The starting design is a nanobody (VHH) of 113 residues, modelled against a GFA family protein from Pseudomonadota. The target sequence may represent a single domain.

Target: MQRTARCHCGNLTVECRGEPVNVFMCHCEMCQRRTGTAFNLGAWFPQGDVKISGPRKSYQRSGELGAQWTFQFCPNCGTSVCWTLESVFPDQVGVAVGCFADPGFPAPTLSFYGARRHAWLTQPAATPSHLGTLGSELE

Starting design: DVQLQASGGGSVQAGGSLRLSCVASQNIRRFFTMGWYRQVPGSQRERVALIGVTSAHYAGSVEGRFTISRDNAKNSIYLQMNNLKPEDSAVYYCRANDWGSYWGQGTQVTVSS

This is the structural model for those sequences.
């Protein structure tokens, strides 16, 4: 199976082969600010199953434990479509699930930073929710 | 502090099977991903198999022959290797990732023709 994620204007595309390794909800402050919405919904694929095409720029920042995030965004429309985090997800690419625009995309399997989740937001009943990162207390 | 112990390597003739095990010192549900890598002397480590919560993924050279699995109760992952070929000879390493990256010590697999 192959799915294509696209930025808002369509110039930046990310083709993904097969099913994602993981699909995560993340409610942390950074994810809320980056996406401009209540949470990030990201899917991780092996790098060899991902083809990125079109113009893009990178934004790098340090996260927890000094982990270096690299985000790819479209220079025309600004959409942050995919990212890498080598120390945590080696040889994998994270892709914004909303950029697939596919309501049939697999549901999240884990949810993080529930302490930062908007109070009105309900998540899938089968999705474990951690108050912080993986290994933190479950809600 | 995470420790991973890989075992189950050995010598086998082509067409044979081996099962590798990797035991973690921590509850493996803490990891975003776990996987198996292999290395031939003079080469970079290559990913053989990767397992997350949603699915498992394989290098093309082993797809259909190798199976990665997880046993949360034993804090272990496994690599079942069937129809082994001389090209599969390598040191095999397990890896686990949360916000850090952790490697086990290697276990040697030797496949003779």
């Amino acid at each position: 199976m192959q799915r294509t994620a696209r930025c808002h204007c369509g110039n930046l595309t990310v083709e993904c082969r097969g099913e994602p390794v993981n699909v995560f909800m993340c409610h942390c402050e950074m994810c809320q600010r980056r996406t401009g919405t209540a949470f990030n919904l990201g899917a991780w694929f092996p790098q060899g199953d991902v083809k990125i095409s079109g113009p893009r720029k990178s934004y790098q920042r340090s996260g927890e434990l000094g982990a270096q995030w690299t985000f790819q965004f479209c220079p025309n429309c600004g959409t942050s479509v995919c990212w890498t985090l080598e120390s945590v997800f080696p040889d994998q690419v994270g892709v914004a699930v909303g950029c697939f625009a596919d309501p049939g995309f697999p549901a999240p399997t884990l949810s993080f930073y529930g302490a930062r989740r908007h109070a009105w937001l309900t998540q899938p009943a089968a999705t474990p929710s951690h108050l912080g990162t993986l290994g933190s207390e479950l809600e | 502090d995470v420790q991973l112990q890989a075992s189950g390597g050995g010598s086998v003739q082509a067409g044979g099977s081996l099962r590798l095990s990797c035991v973690a010192s921590q509850n493996i549900r803490r990891f975003f991903t776990m996987g198996w890598y292999r290395q031939v002397p003079g080469s970079q480590r290559e990913r053989v198999a990767l397992i997350g919560v949603t699915s498992a993924h394989y290098a093309g050279s082993v797809e259909g022959r190798f199976t990665i699995s997880r046993d949360n109760a034993k804090n272990s992952i496994y690599l079942q290797m069937n129809n082994l070929k001389p090209e599969d000879s390598a040191v095999y390493y397990c890896r686990a990732n949360d916000w850090g990256s952790y490697w086990g010590q290697g276990t040697q697999v030797t496949v003779s023709s």

Residues are numbered sequentially along each chain, without an antibody numbering scheme. In CDR1, binder F32 lies among target F24, V88, F89, F112 and L134. CDR2 runs alongside target E19 to N22, making hydrogen bonds largely to the backbone. In CDR3, binder R95 and N97 rest on target P90, while W99 reaches target L85, V88 and T133.

All structures and binding effects described here are computed, and none has been measured. Each mutant carries one binder replacement and is compared with the template, the best design up to that point.

## Mutant 1: R95V

Binder R95, in CDR3, packs against target P90. Introducing R95V lowers the predicted affinity for the target. The mutant has no reliably modelled binding position, so its contacts are unknown. A short, branched valine may be unable to reach the proline ring as arginine does.

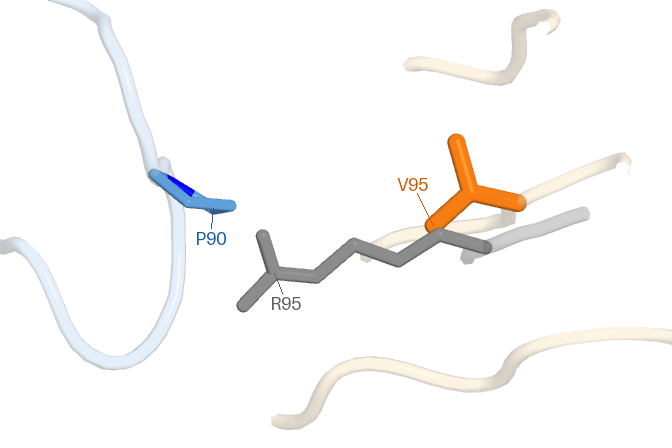
R95V beside target P90, with the old side chain in gray, the new one in orange and target residues in blue. These views use one predicted model apiece and draw its polar contacts as dashes; the text goes by what most predictions agree on, which may be fewer bonds.

## Mutant 2: T33A

Binder T33, in CDR1, makes only light contact with target V21, N22, V88 and Q92. Binding after T33A is predicted to be weaker, and the placement of the binder becomes uncertain. Alanine lacks threonine's hydroxyl and branching, either of which may help seat the loop.

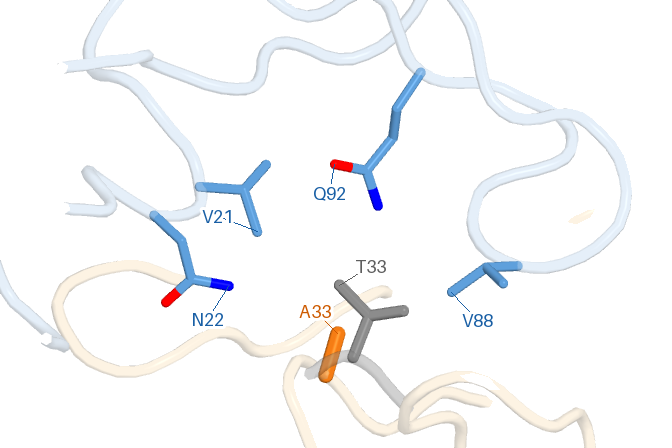
T33A with target V21, N22, V88 and Q92.

## Mutant 3: F32W

Binder F32 packs against target F24, V88, F89, F112 and L134, and its backbone hydrogen-bonds to target N22. Upon F32W, the complex is expected to form less readily. No dependable binding geometry emerges. Tryptophan is also aromatic, but it is probably too bulky for this hydrophobic pocket.

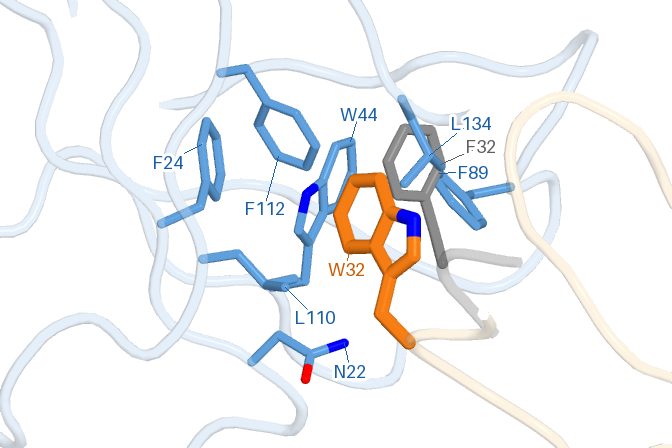
F32W among target N22, F24, W44, F89, L110, F112 and L134.

## Mutant 4: W99Y

Binder W99, in CDR3, lies against target L85, V88 and T133 and hydrogen-bonds to T133. The W99Y mutant is predicted to bind about as avidly as the template, which is retained.

Tyrosine preserves the V88 and T133 contacts, including the hydrogen bond, and exchanges target L85 for L65. Elsewhere, binder S55 gains a hydrogen bond to the target E19 backbone, and binder L50 loses contact with target Q92. Either aromatic residue, each with a polar group, appears to serve here.

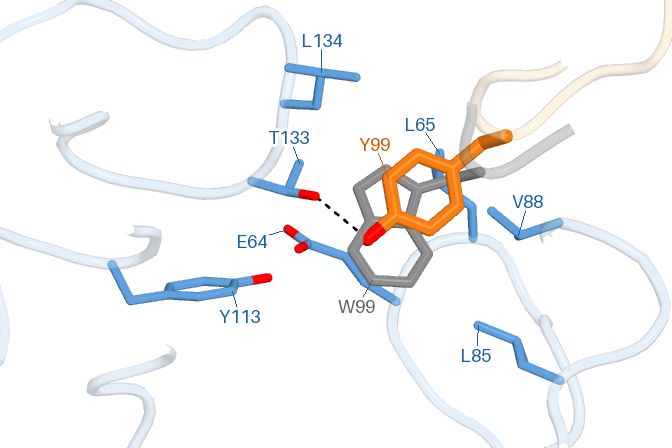
W99Y with target E64, L65, L85, V88 and T133.

## Mutant 5: D98S

Binder D98, in CDR3, only grazes target V88. The predicted effect of D98S on affinity is strongly beneficial, and this mutant becomes the template.

Serine itself just brushes target S87 and V88. The new hydrogen bonds arise elsewhere: binder framework residue R47 reaches the backbone of target P90 and D91, and binder S55 that of target E19. Removing a negative charge from beside a hydrophobic residue may let the binder settle more closely, although the local contacts do not account for so large a gain.

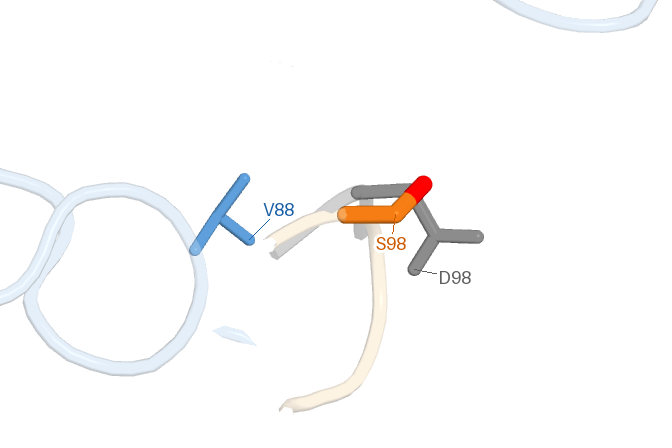
D98S beside target V88.

## Mutant 6: R95L

Binder R95 still rests on target P90 in the new template. Introducing R95L sharply lowers the predicted affinity.

Leucine makes no persistent contact with the target. Binder R47 loses its hydrogen bonds to target P90 and D91, and binder V53 loses its backbone pairing with target V21. New packing of binder V53, T54 and N97 on target L110, T109 and V88, respectively, does not compensate. As with valine, a hydrophobic side chain seems a poor substitute for arginine's reach or charge.

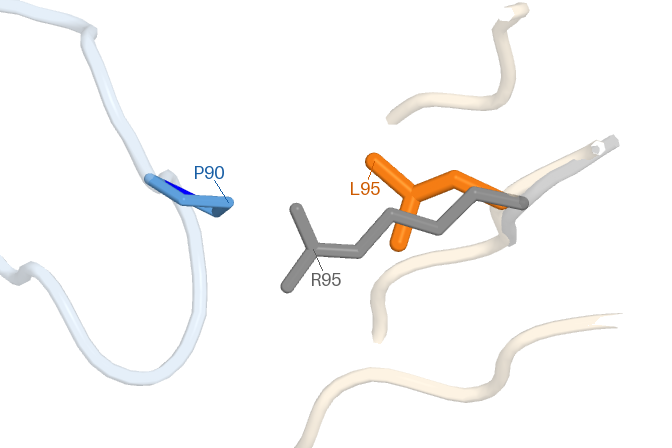
R95L beside target P90.

## Mutant 7: F32L

The ring of binder F32 occupies the pocket lined by target F24, V88, F89, F112 and L134. Binding after F32L is computed to be much weaker.

Leucine retains the backbone hydrogen bond to target N22 and the packing on F89 and L134, but loses F24, V88 and F112. Binder R47 gives up its bonds to target P90 and D91 and lies against P46 instead, while binder T54 leaves target P20. Together with F32W, this suggests a pocket that leucine underfills and tryptophan overfills.

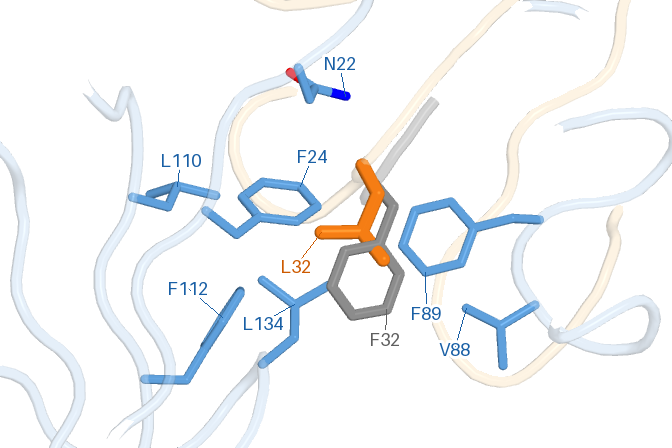
F32L among target N22, F24, V88, F89, L110, F112 and L134.

## Mutant 8: F31Y

Binder F31, in CDR1, has only marginal contact with target L134. Upon F31Y, the complex is predicted to form less readily. Tyrosine touches L134 just as lightly, and binder S55 loses its hydrogen bond to the target E19 backbone. The added hydroxyl gains no target partner, but the contacts offer no clear cause for the decline.

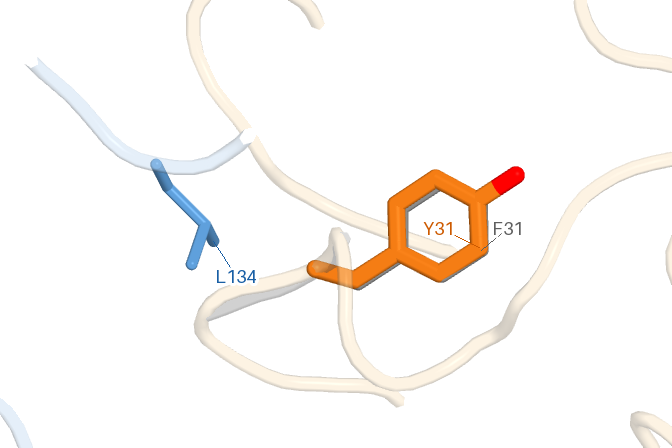
F31Y near target L134.

## Mutant 9: H57K

Binder H57, in CDR2, packs against target V21 and P46 and hydrogen-bonds to target D49 and the E19 backbone. The H57K mutant is expected to bind more avidly than the template, and it is carried forward.

Lysine keeps the V21, P46 and E19 contacts, adds a hydrogen bond to the target R17 backbone and forms a salt bridge with D49. Binder S55 loses its bond to target E19. Lysine probably suits the site because its hydrocarbon stem covers the nonpolar residues while its charged tip meets the aspartate and backbone carbonyls.

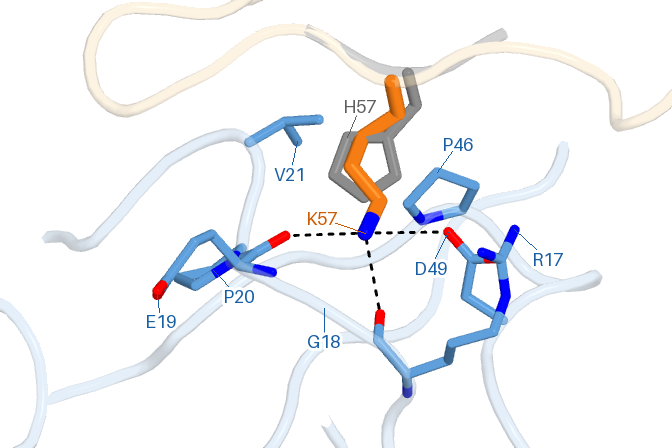
H57K with target R17, E19, V21, P46 and D49.

## Mutant 10: R95Q

Binder R95 continues to lie against target P90. The predicted effect of R95Q on affinity is strongly detrimental. Glutamine has no lasting contact with the target. Polarity alone therefore seems insufficient: valine, leucine and glutamine are all shorter than arginine and uncharged, and these mutants do not separate length from charge.

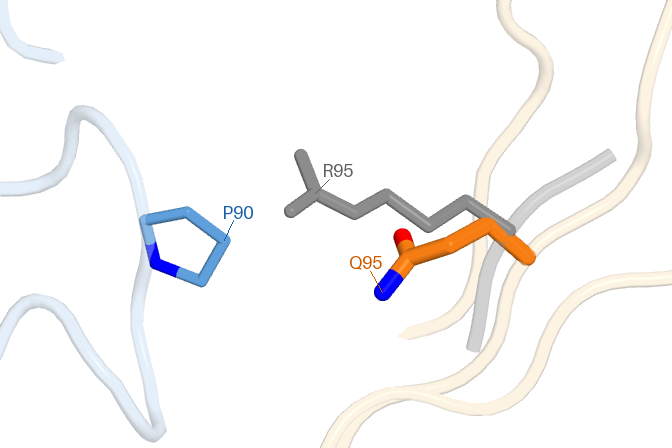
R95Q beside target P90.

## Mutant 11: V53F

Binder V53, in CDR2, packs on target T109, and its backbone hydrogen-bonds to target N22 and the V21 backbone. Introducing V53F raises the predicted affinity, and the mutant becomes the template.

Phenylalanine preserves these interactions and extends the packing to target F24 and L110. The larger ring probably covers hydrophobic surface that valine leaves open, next to the pocket holding binder F32.

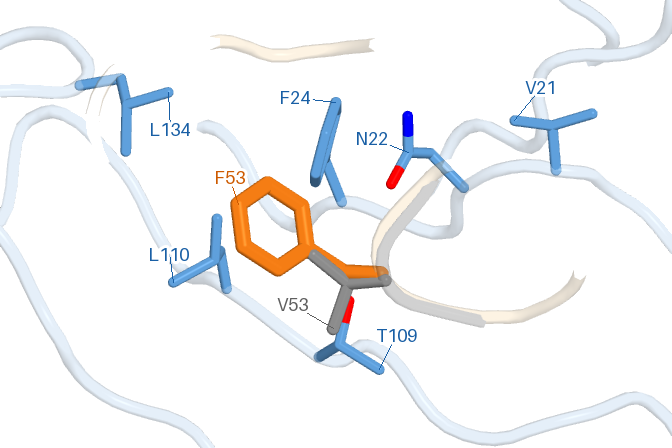
V53F with target V21, N22, F24, T109, L110 and L134.

## Mutant 12: G52Y

Binder G52, in CDR2, sits in slight contact with target V21 and N22. Binding after G52Y is predicted to be far weaker, and the complex cannot be modelled with confidence. The backbones of the two proteins pair just beside this position, so there is probably no room for a tyrosine ring. The loop may also depend on glycine's flexibility.

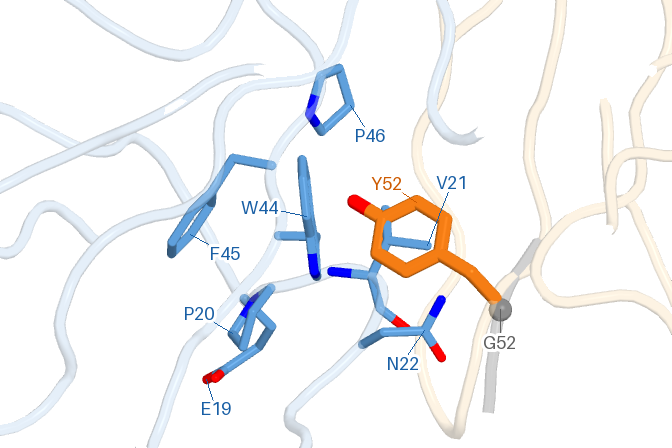
G52Y overlaid on the template's pose, with target E19 to N22 and W44 to P46.

## Mutant 13: L50E

Binder L50, in CDR2, packs against target V21 and Q92. Upon L50E, the complex is expected to form far less readily. The binder's position on the target is unresolved. Glutamate would put a charge against the nonpolar V21, where shedding its surrounding water is likely to be costly.

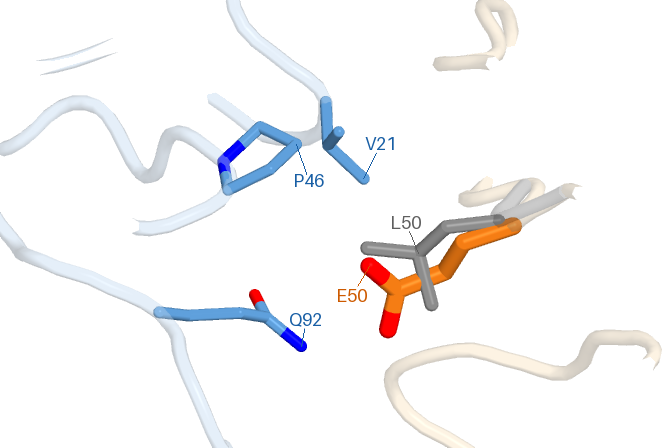
L50E overlaid on the template's pose, with target V21, P46 and Q92.

## Mutant 14: R29V

Binder R29, in CDR1, makes no more than a glancing contact with target L134. The R29V mutant is predicted to bind much less avidly than the template, and no trustworthy model of its complex results. So slight a contact does not explain the loss. Arginine may instead support the loop's shape or supply a favorable charge.

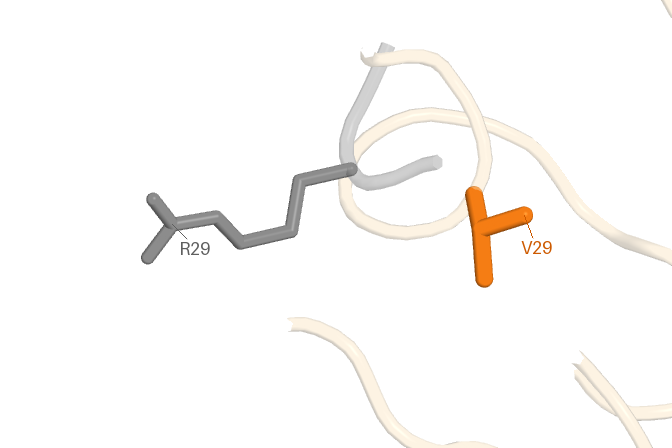
R29V overlaid on the template's pose, with no target residue near enough to draw.

## Mutant 15: F31Y

F31Y is now made in the template carrying K57 and F53, where binder F31 still only skims target L134. The predicted effect on affinity is strongly detrimental.

Tyrosine again makes little contact, and binder F53 loses its packing on target F24. The hydroxyl is thus unfavorable in both backgrounds. Because a different CDR2 contact disappears each time, it may act indirectly by shifting the loops.

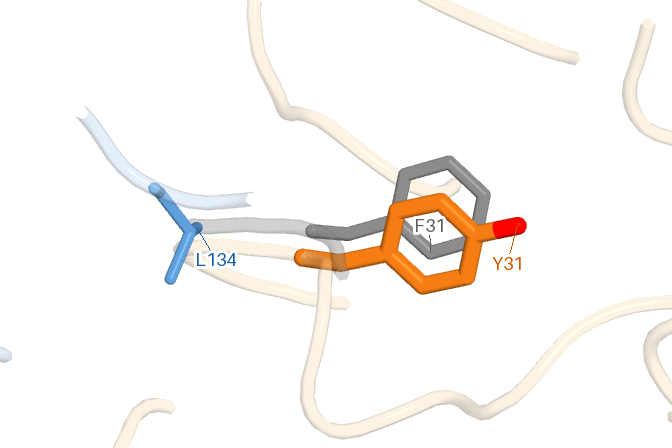
F31Y in the later template, near target L134.

## Mutant 16: T33E

In this template, binder T33 hydrogen-bonds to target Q92. Introducing T33E greatly lowers the predicted affinity and leaves no well-defined binding arrangement. Glutamate is probably too long and too charged for the space beside target V21 and Q92. Together with T33A, this points to a preference for a small polar side chain.

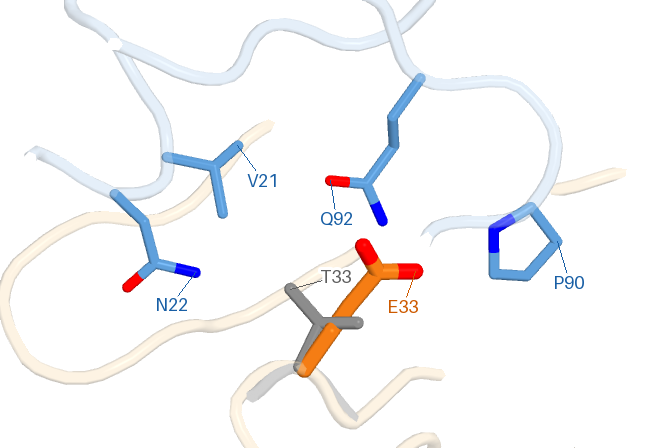
T33E overlaid on the template's pose, with target V21, N22, P90 and Q92.

## The final design

The best design overall is mutant 11, which combines D98S, H57K and V53F. It is predicted to bind far better than the starting design, and its interface is modelled with confidence.

Final design: DVQLQASGGGSVQAGGSLRLSCVASQNIRRFFTMGWYRQVPGSQRERVALIGFTSAKYAGSVEGRFTISRDNAKNSIYLQMNNLKPEDSAVYYCRANSWGSYWGQGTQVTVSS

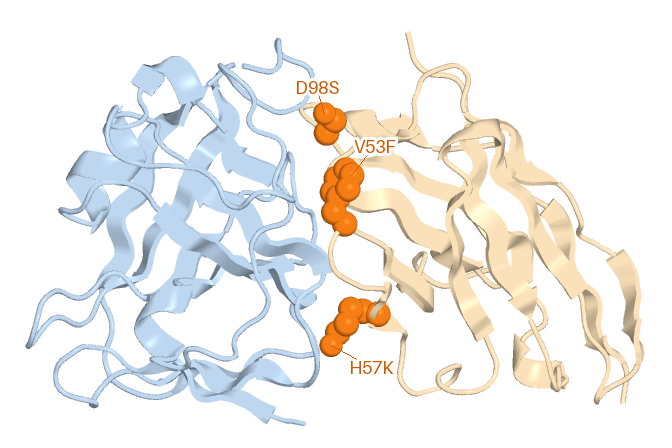
The final complex, with the target in pale blue, the binder in pale orange and the replaced side chains as orange spheres.

## What the target wants from a binder

The predictions favor phenylalanine at binder position 32, in the pocket of target F24, V88, F89, F112 and L134, and another at 53, covering target F24, T109 and L110. They favor a CDR2 backbone paired with target V21, with glycine at binder 52, leucine at 50 and lysine at 57 to meet target D49.

Around target P90 to Q92, the preferred design has arginine at binder 95, threonine at 33 and backbone hydrogen bonds from framework R47. Binder 98 does better as a small, neutral serine than as aspartate, and 99 accepts tryptophan or tyrosine against target V88 and T133.

The predictions argue against resizing binder 32, adding bulk at 52, placing acidic residues at 33, 50 or 98, and substituting shorter, neutral residues at 95. They also favor keeping binder R29 and F31, where the replacements tested are costly even though both residues make little contact with the target.